Binder design against a THUMP domain-containing protein

The target is a THUMP domain-containing protein from Nitrososphaerota.

Target sequence: MTGSGQQGSAISVKARAICGPTESEEKIRQAIVRALGLTREPSFTAHKLTGVFGEPITVLETELAGMDAEAALRRLEESLPSGYLEAGTESAGRVKTIHVRLNKQFALLGVIQPVSEDAIKIEIRIRKEY

Starting minibinder sequence: MSEIIKKLIEKSVVDPEKIEKQLEMFFKKVAKILSSNLSPEEKAKKIKEAIEYLKKQFSIKDLIILLMMLQ

Predicted starting complex, target first:
Amino acid sequence: MTGSGQQGSAISVKARAICGPTESEEKIRQAIVRALGLTREPSFTAHKLTGVFGEPITVLETELAGMDAEAALRRLEESLPSGYLEAGTESAGRVKTIHVRLNKQFALLGVIQPVSEDAIKIEIRIRKEY
Amino acid sequence: MSEIIKKLIEKSVVDPEKIEKQLEMFFKKVAKILSSNLSPEEKAKKIKEAIEYLKKQFSIKDLIILLMMLQ
Repeated sequence: MTGSGQQGSAISVKARAICGPTESEEKIRQAIVRALGLTREPSFTAHKLTGVFGEPITVLETELAGMDAEAALRRLEESLPSGYLEAGTESAGRVKTIHVRLNKQFALLGVIQPVSEDAIKIEIRIRKEY
Repeated sequence: MSEIIKKLIEKSVVDPEKIEKQLEMFFKKVAKILSSNLSPEEKAKKIKEAIEYLKKQFSIKDLIILLMMLQ
């Protein structure tokens, strides 16, 4: 498959978010799913942490490859300014990595909105053609 | 309970049962601080830290703003 955008072909898309002590884990998973433009829930890894009051906190992670990674890349390219994507990009050889940070609450509602704190953190790894 | 509140909860990342549990754990933490052998100044500092931590857990502001924008 040679269908790639301006950014090249996606190797992987990793997403992670903290489900805070007052947040629904299911809704945070849905926020990630909607941020990535997926039609069904992917496999999630959950890391359990402990908060200041001794309460459980969960870090949710997922990784996409193949067609799902390509689709997520295209959705984010269409939804975000090229300047934002360029500012979040670093390169090492033939691999380019884009970092995106999205608001969890807006993502649950289907809105792609950059944020600096308490974000869905997305790492997009792209193989450049040269 | 109003239909508006039910809709806000449904669209929010917040879990009402976890809010209740978080508040319970907060008050237990405060009670433990107050009953400790710490000085009044150190007790006040630790309670302020607990309050600041609790405040970070409530972020429904974005949802309210978005709902107002969609009106």

All structures and binding changes described here are computational predictions, not experimental observations.

1. The first variant, Val14 to Ala with Phe26 to Val, is predicted to bind more loosely than the starting design. Position 14 only grazes the target with either side chain. Phe26, in the binder's second helix, rests against target Phe53, a contact the shorter valine does not hold, and binder Gln22 also loses touch with that ring. Poorer cover of Phe53 is a plausible cause. The starting design remains the parent sequence, which only a predicted improvement replaces.

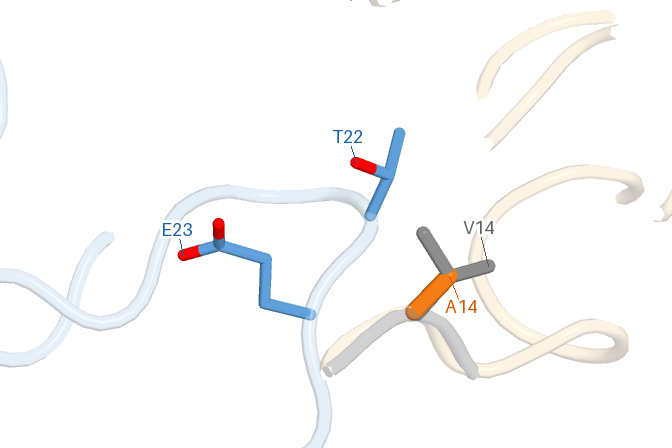
Val14 to Ala near target Thr22 and Glu23, with the old side chain gray, the new one orange and target residues blue. Here and below, any dashes link polar atoms that lie close in one sampled model; the text goes by what most predictions agree on, which may be fewer bonds.

2. For the variant with Lys11 to Arg and Lys29 to Asn, predicted binding deteriorates. In the first helix, arginine preserves both the backbone hydrogen bond to target Gln105 and the contact with target Leu109. Asparagine lacks the long aliphatic stem of Lys29 and no longer lies against target Phe53. Binder Lys56 gains a contact with that ring, but Gln22 loses those with target Pro21 and Thr22.

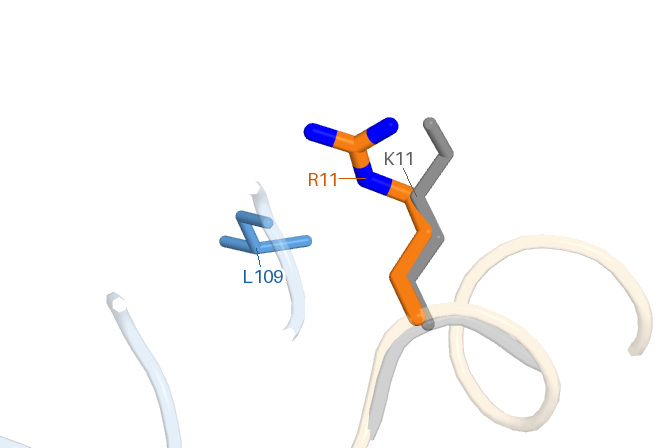
Lys11 to Arg beside target Leu109.

3. Once Val14 to Thr and Asp15 to Tyr are introduced, the interaction is expected to weaken sharply. Both sit in the loop after the binder's first helix. Position 14 stays marginal, while Tyr15 keeps the backbone hydrogen bond to target Thr22 but loses aspartate's contact with target Ser24. A bulky ring may suit this loop poorly, although the contacts change little for so large an effect.

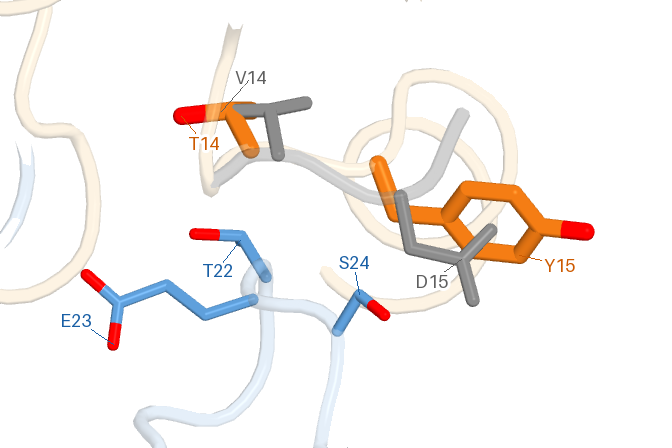
Asp15 to Tyr and Val14 to Thr near target Thr22, Glu23 and Ser24.

4. Ile9 to Glu with Tyr53 to Val is likely a major setback, and no reliable binding arrangement is predicted. In the parent sequence, the Ile9 backbone hydrogen-bonds to target Lys27. Binder Tyr53, in the third helix, lies against target Val52, Phe53 and Glu55, hydrogen-bonding to Glu55 and the Val52 backbone. Valine has neither the ring nor the hydroxyl for this role, but the variant's own contacts remain uncertain.

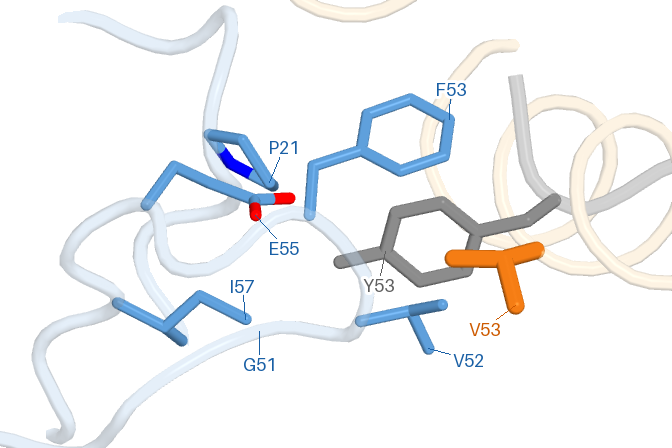
Tyr53 to Val, overlaid on the parent's pose, near target Val52, Phe53 and Glu55.

5. The variant carrying Val13 to Ala and Gln22 to His is predicted to bind less tightly. From the binder's loop, Val13 nestles among target Glu23, Ile28, Gln105 and Leu108. Alanine retains the backbone hydrogen bonds to target Ser24 and Gln105 but gives up this packing, probably leaving a partly hydrophobic pocket underfilled. His22 keeps glutamine's neighbors without its hydrogen bond to target Glu55.

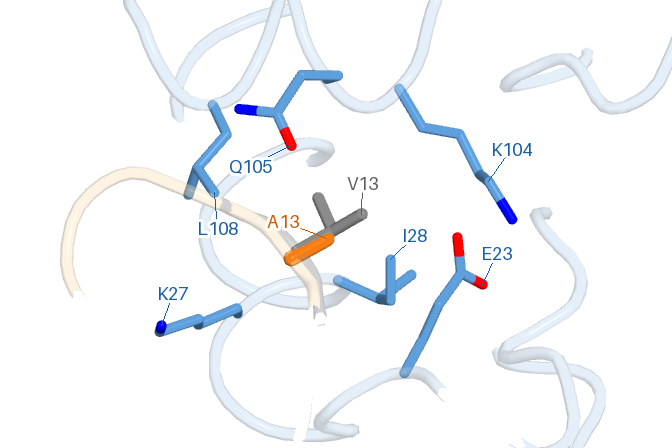
Val13 to Ala among target Glu23, Ile28, Gln105 and Leu108.

6. With Gln22 to Phe and Phe58 to Leu, predicted binding improves. Phe22, in the second helix, meets the same target residues as glutamine: Pro21, Thr22, Phe53 and Glu55. It forfeits the hydrogen bond to Glu55, but a nonpolar ring plausibly fits better between proline and phenylalanine. Leu58 just brushes target Thr22, where Phe58 had no stable contact. Both mutations enter the parent sequence.

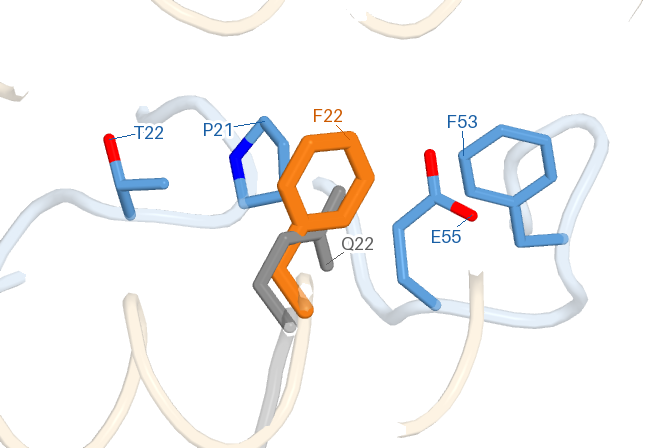
Gln22 to Phe beside target Pro21, Thr22, Phe53 and Glu55.

7. Once Phe22 to Asn and Phe26 to Tyr are introduced, the modelled interaction weakens greatly. The small, polar Asn22 reaches only target Thr22, abandoning Pro21, Phe53 and Glu55. Tyr26 still touches target Phe53, but binder Leu54 no longer does. The nonpolar cluster around that ring appears to loosen, and either mutation could contribute.

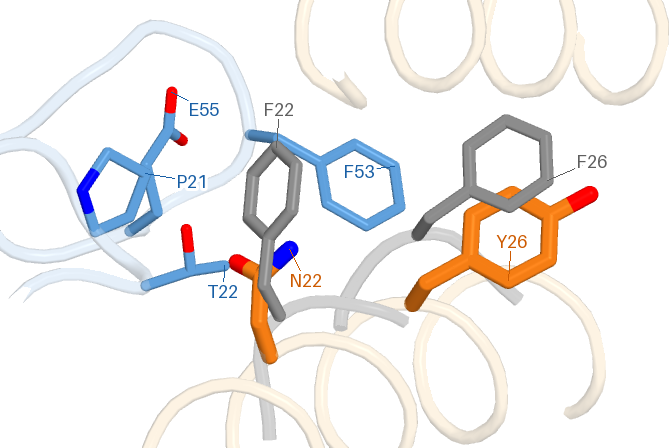
Phe22 to Asn and Phe26 to Tyr near target Pro21, Thr22, Phe53 and Glu55.

8. Lys18 to His with Lys61 to Tyr is a predicted improvement. His18, in the second helix, keeps lysine's contact with target Thr22 and its hydrogen bond to the target Glu23 backbone, though it no longer reaches Pro21. In the fourth helix, position 61 trades a salt bridge with target Glu23 for a hydrogen bond to target Asn103 and packing against Gln105. These may be worth more than the ion pair, which must compete with water. Both mutations are carried forward.

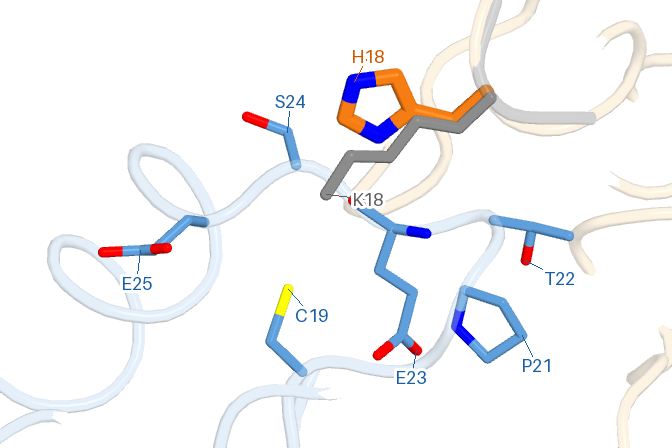
Lys18 to His near target Pro21, Thr22 and Glu23.

9. The variant with Glu10 to Gln and Met25 to Arg is predicted to bind about as well as the parent sequence. Position 10 hydrogen-bonds to target Lys27 through its backbone, a bond that survives the loss of charge. Like methionine, arginine is long and flexible enough to lie along target Phe53, Gly54 and Glu55. It adds a hydrogen bond to the Gly54 backbone without evident net benefit, and neither mutation is kept.

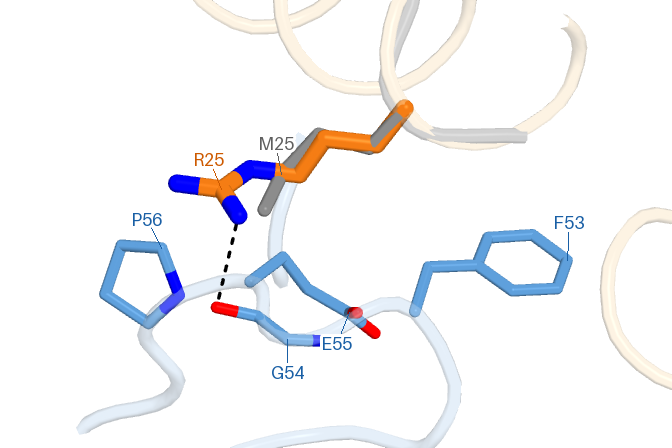
Met25 to Arg along target Phe53, Gly54 and Glu55.

10. For Lys29 to Phe with Ala50 to Gly, predicted binding is essentially unchanged. Phe29 keeps the contact with target Phe53 and extends to Val52, whereas Gly50, lacking alanine's methyl group, all but loses that ring. A gain and a loss may cancel, or both may be minor. The parent sequence stands.

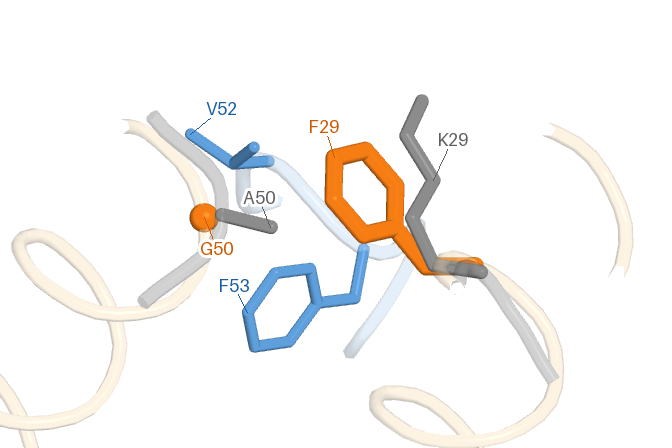
Lys29 to Phe and Ala50 to Gly beside target Val52 and Phe53.

11. Once Lys11 to Gly and Asp62 to Leu are introduced, the interaction is expected to weaken substantially. Glycine keeps the backbone hydrogen bond to target Gln105 but has no side chain to lay against Leu109, and it may destabilize the helix. In the fourth helix, Asp62 touches and hydrogen-bonds to target Thr22, while leucine does neither. Binder Tyr61 also exchanges its packing on target Gln105 for a hydrogen bond to Glu23.

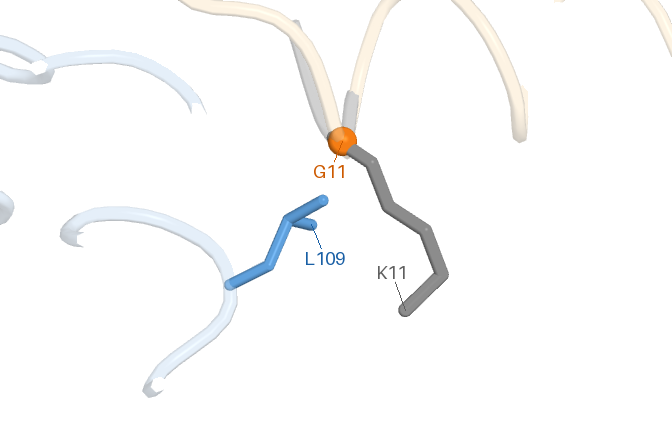
Lys11 to Gly beside target Leu109.

12. Ser12 to Lys with Ile19 to Met is predicted to be a large setback. Lys12 retains serine's backbone hydrogen bond to target Lys27, and Met19 touches target Thr22 as isoleucine does. Binder Val13, however, loses its packing against target Gln105. The long lysine may disturb the loop, but the contacts explain little of the decline.

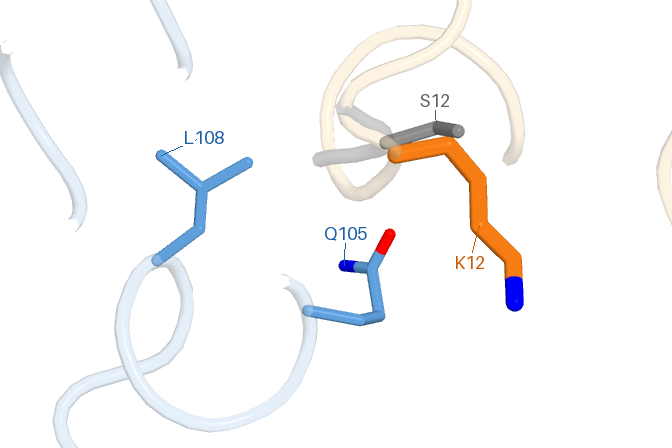
Ser12 to Lys near target Gln105 and Leu108.

13. The variant combining Glu10 to Leu and Met25 to Phe is predicted to bind more loosely. Leu10 loses the backbone hydrogen bond to target Lys27, and binder His18 loses its bond to the target Glu23 backbone. Phe25 retains methionine's contacts and adds target Pro56. The wider coverage apparently fails to offset the lost polar contacts.

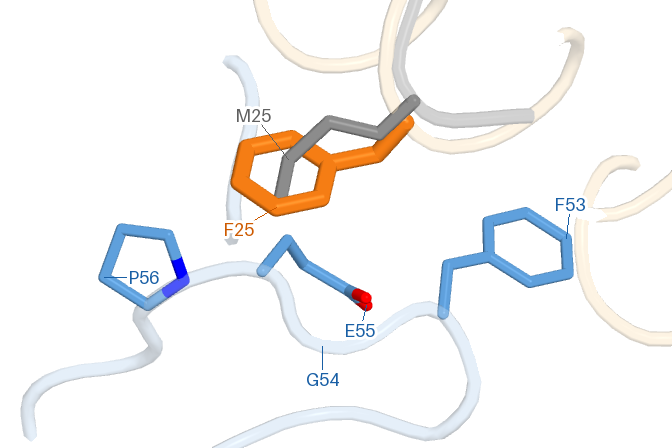
Met25 to Phe along target Phe53, Gly54, Glu55 and Pro56.

14. With Met25 to Val and Leu54 to Ile, predicted binding deteriorates steeply. Val25 touches target Phe53 but falls short of Gly54 and Glu55. In the third helix, Ile54 loses leucine's contact with target Phe53, and binder Phe22 loses that contact too. Both new side chains branch close to the backbone, which probably limits their reach and suits helices less well.

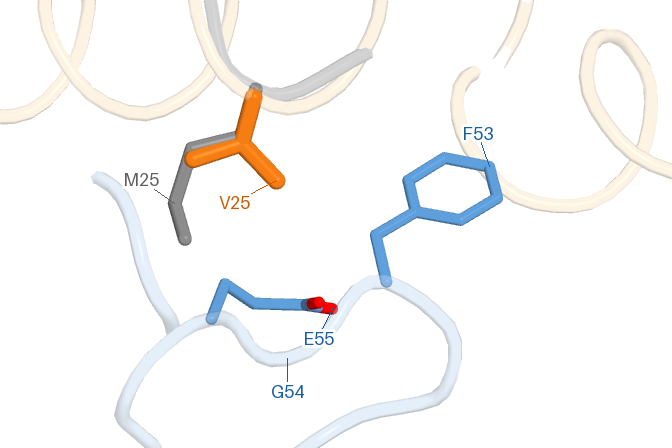
Met25 to Val near target Phe53, Gly54 and Glu55.

15. Once Phe26 to Thr and Ala50 to Arg are introduced, the modelled interaction weakens severely. Threonine, like valine earlier, cannot maintain the contact between position 26 and target Phe53. Arg50 still touches that ring, but placing a large, charged group where a methyl sufficed may crowd the site.

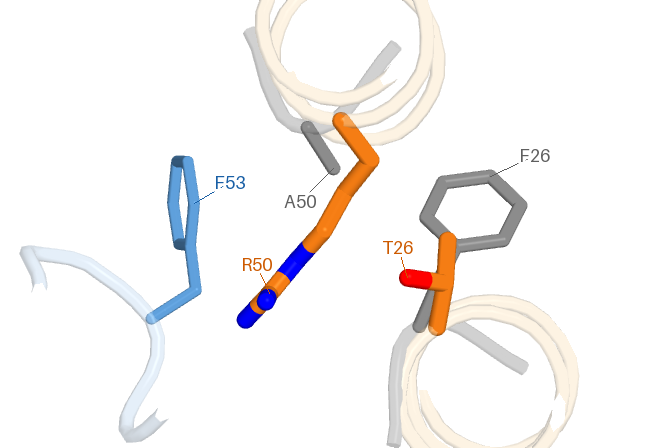
Ala50 to Arg and Phe26 to Thr around target Phe53.

16. Asp15 to His with Phe26 to Tyr is expected to be a serious setback. His15 keeps the backbone hydrogen bond to target Thr22 and gains contact with Ser24. Tyr26 stays against target Phe53, yet binder Phe22 loses that ring and binder Tyr53 loses its bond to the target Val52 backbone. Both variants containing Tyr26 disturb neighboring contacts, suggesting that its hydroxyl fits poorly, although it is never tested alone.

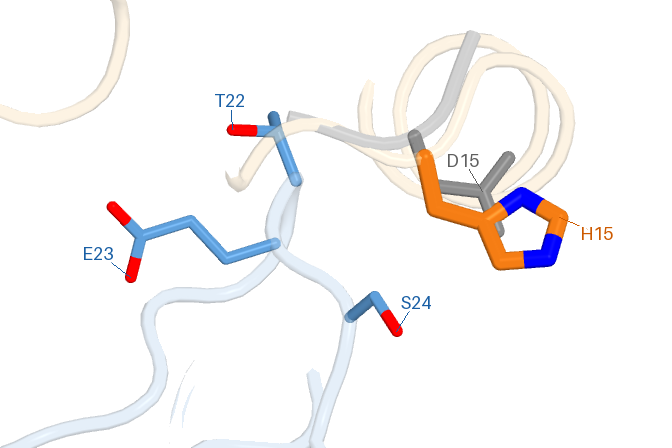
Asp15 to His near target Thr22, Glu23 and Ser24.

17. The variant with Ile9 to Val and Val14 to Leu is predicted to bind less tightly. Val9 preserves the backbone hydrogen bond to target Lys27, and Leu14 turns a glancing approach to target Thr22 into a steady contact. These contacts do not account for the outcome.

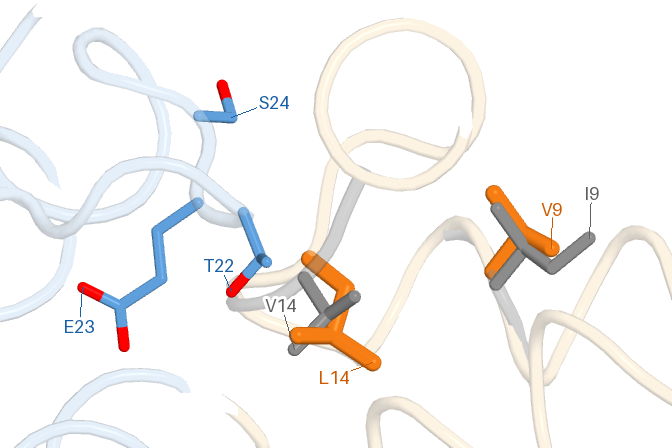
Val14 to Leu and Ile9 to Val, shown with target Thr22, Glu23 and Ser24.

18. For Phe22 to Ala with Lys29 to Leu, predicted binding falls markedly. Alanine gives up all of the ring's contacts with target Pro21, Thr22, Phe53 and Glu55, and Leu29 does not hold lysine's contact with Phe53. Binder Glu10, His18 and Leu-sized neighbor Ile19 also lose contacts, while Tyr61 gains one with target Phe106, suggesting that the binder shifts as a whole.

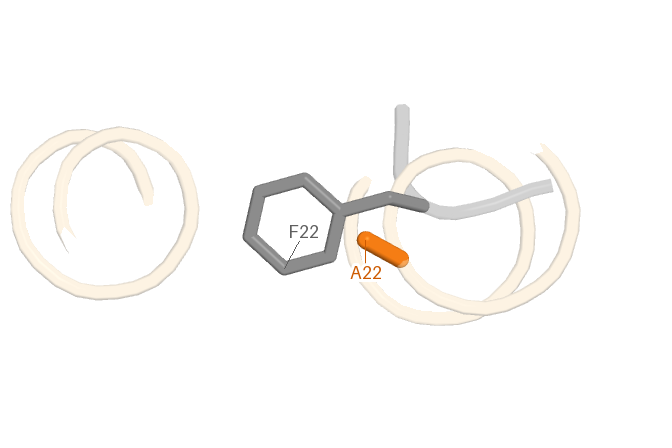
Phe22 to Ala, with the parent overlaid on the new pose and no target residue near enough to draw.

19. Once Val13 to Leu and Ile19 to Leu are introduced, the interaction is predicted to strengthen. Leu13 retains valine's backbone hydrogen bonds and pocket contacts, and also reaches target Lys27 and Lys104. Leu19 touches target Thr22 just as isoleucine does. Fuller occupation of the pocket is a plausible explanation, consistent with the poorer Ala13 variant, though Leu19 may contribute. Both mutations are kept.

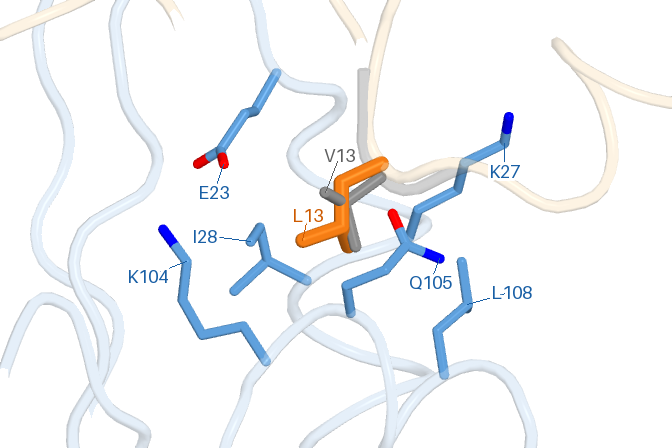
Val13 to Leu among target Glu23, Lys27, Ile28, Lys104, Gln105 and Leu108.

This last variant is the best overall, carrying Leu13, His18, Leu19, Phe22, Leu58 and Tyr61. It is predicted to bind far better than the starting design, with a confidently modelled interface.

Final sequence: MSEIIKKLIEKSLVDPEHLEKFLEMFFKKVAKILSSNLSPEEKAKKIKEAIEYLKKQLSIYDLIILLMMLQ

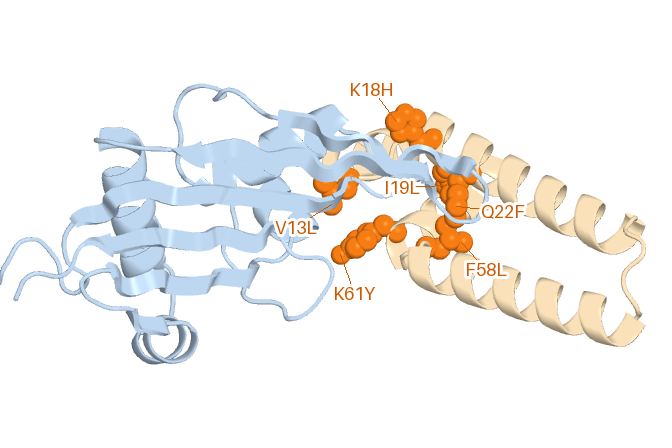
The final complex, with the target pale blue, the binder pale orange and side chains that differ from the start as orange spheres.

Because the mutations come in pairs, preferences at single positions are inferences. The predictions favor a binder that encloses target Phe53, using phenylalanine at binder positions 22 and 26, leucine at 54, a small residue at 50 and a long side chain, such as methionine or arginine, at 25. Lysine or phenylalanine at 29 maintains contact with the ring, and binder Tyr53 adds packing and hydrogen bonds beside it.

At the pocket bordered by target Ile28, Gln105 and Leu108, the predictions favor leucine at binder position 13, with lysine's long stem at 11 against target Leu109. Between these sites, they favor holding target Thr22 to Ser24 through the binder's loop backbone, His18, Leu19 and Asp62, with Tyr61 against target Gln105. They disfavor shortening the side chains at 11, 13, 22, 25, 26 or 53, placing tyrosine at 26, and introducing bulk at 12, 15 or 50.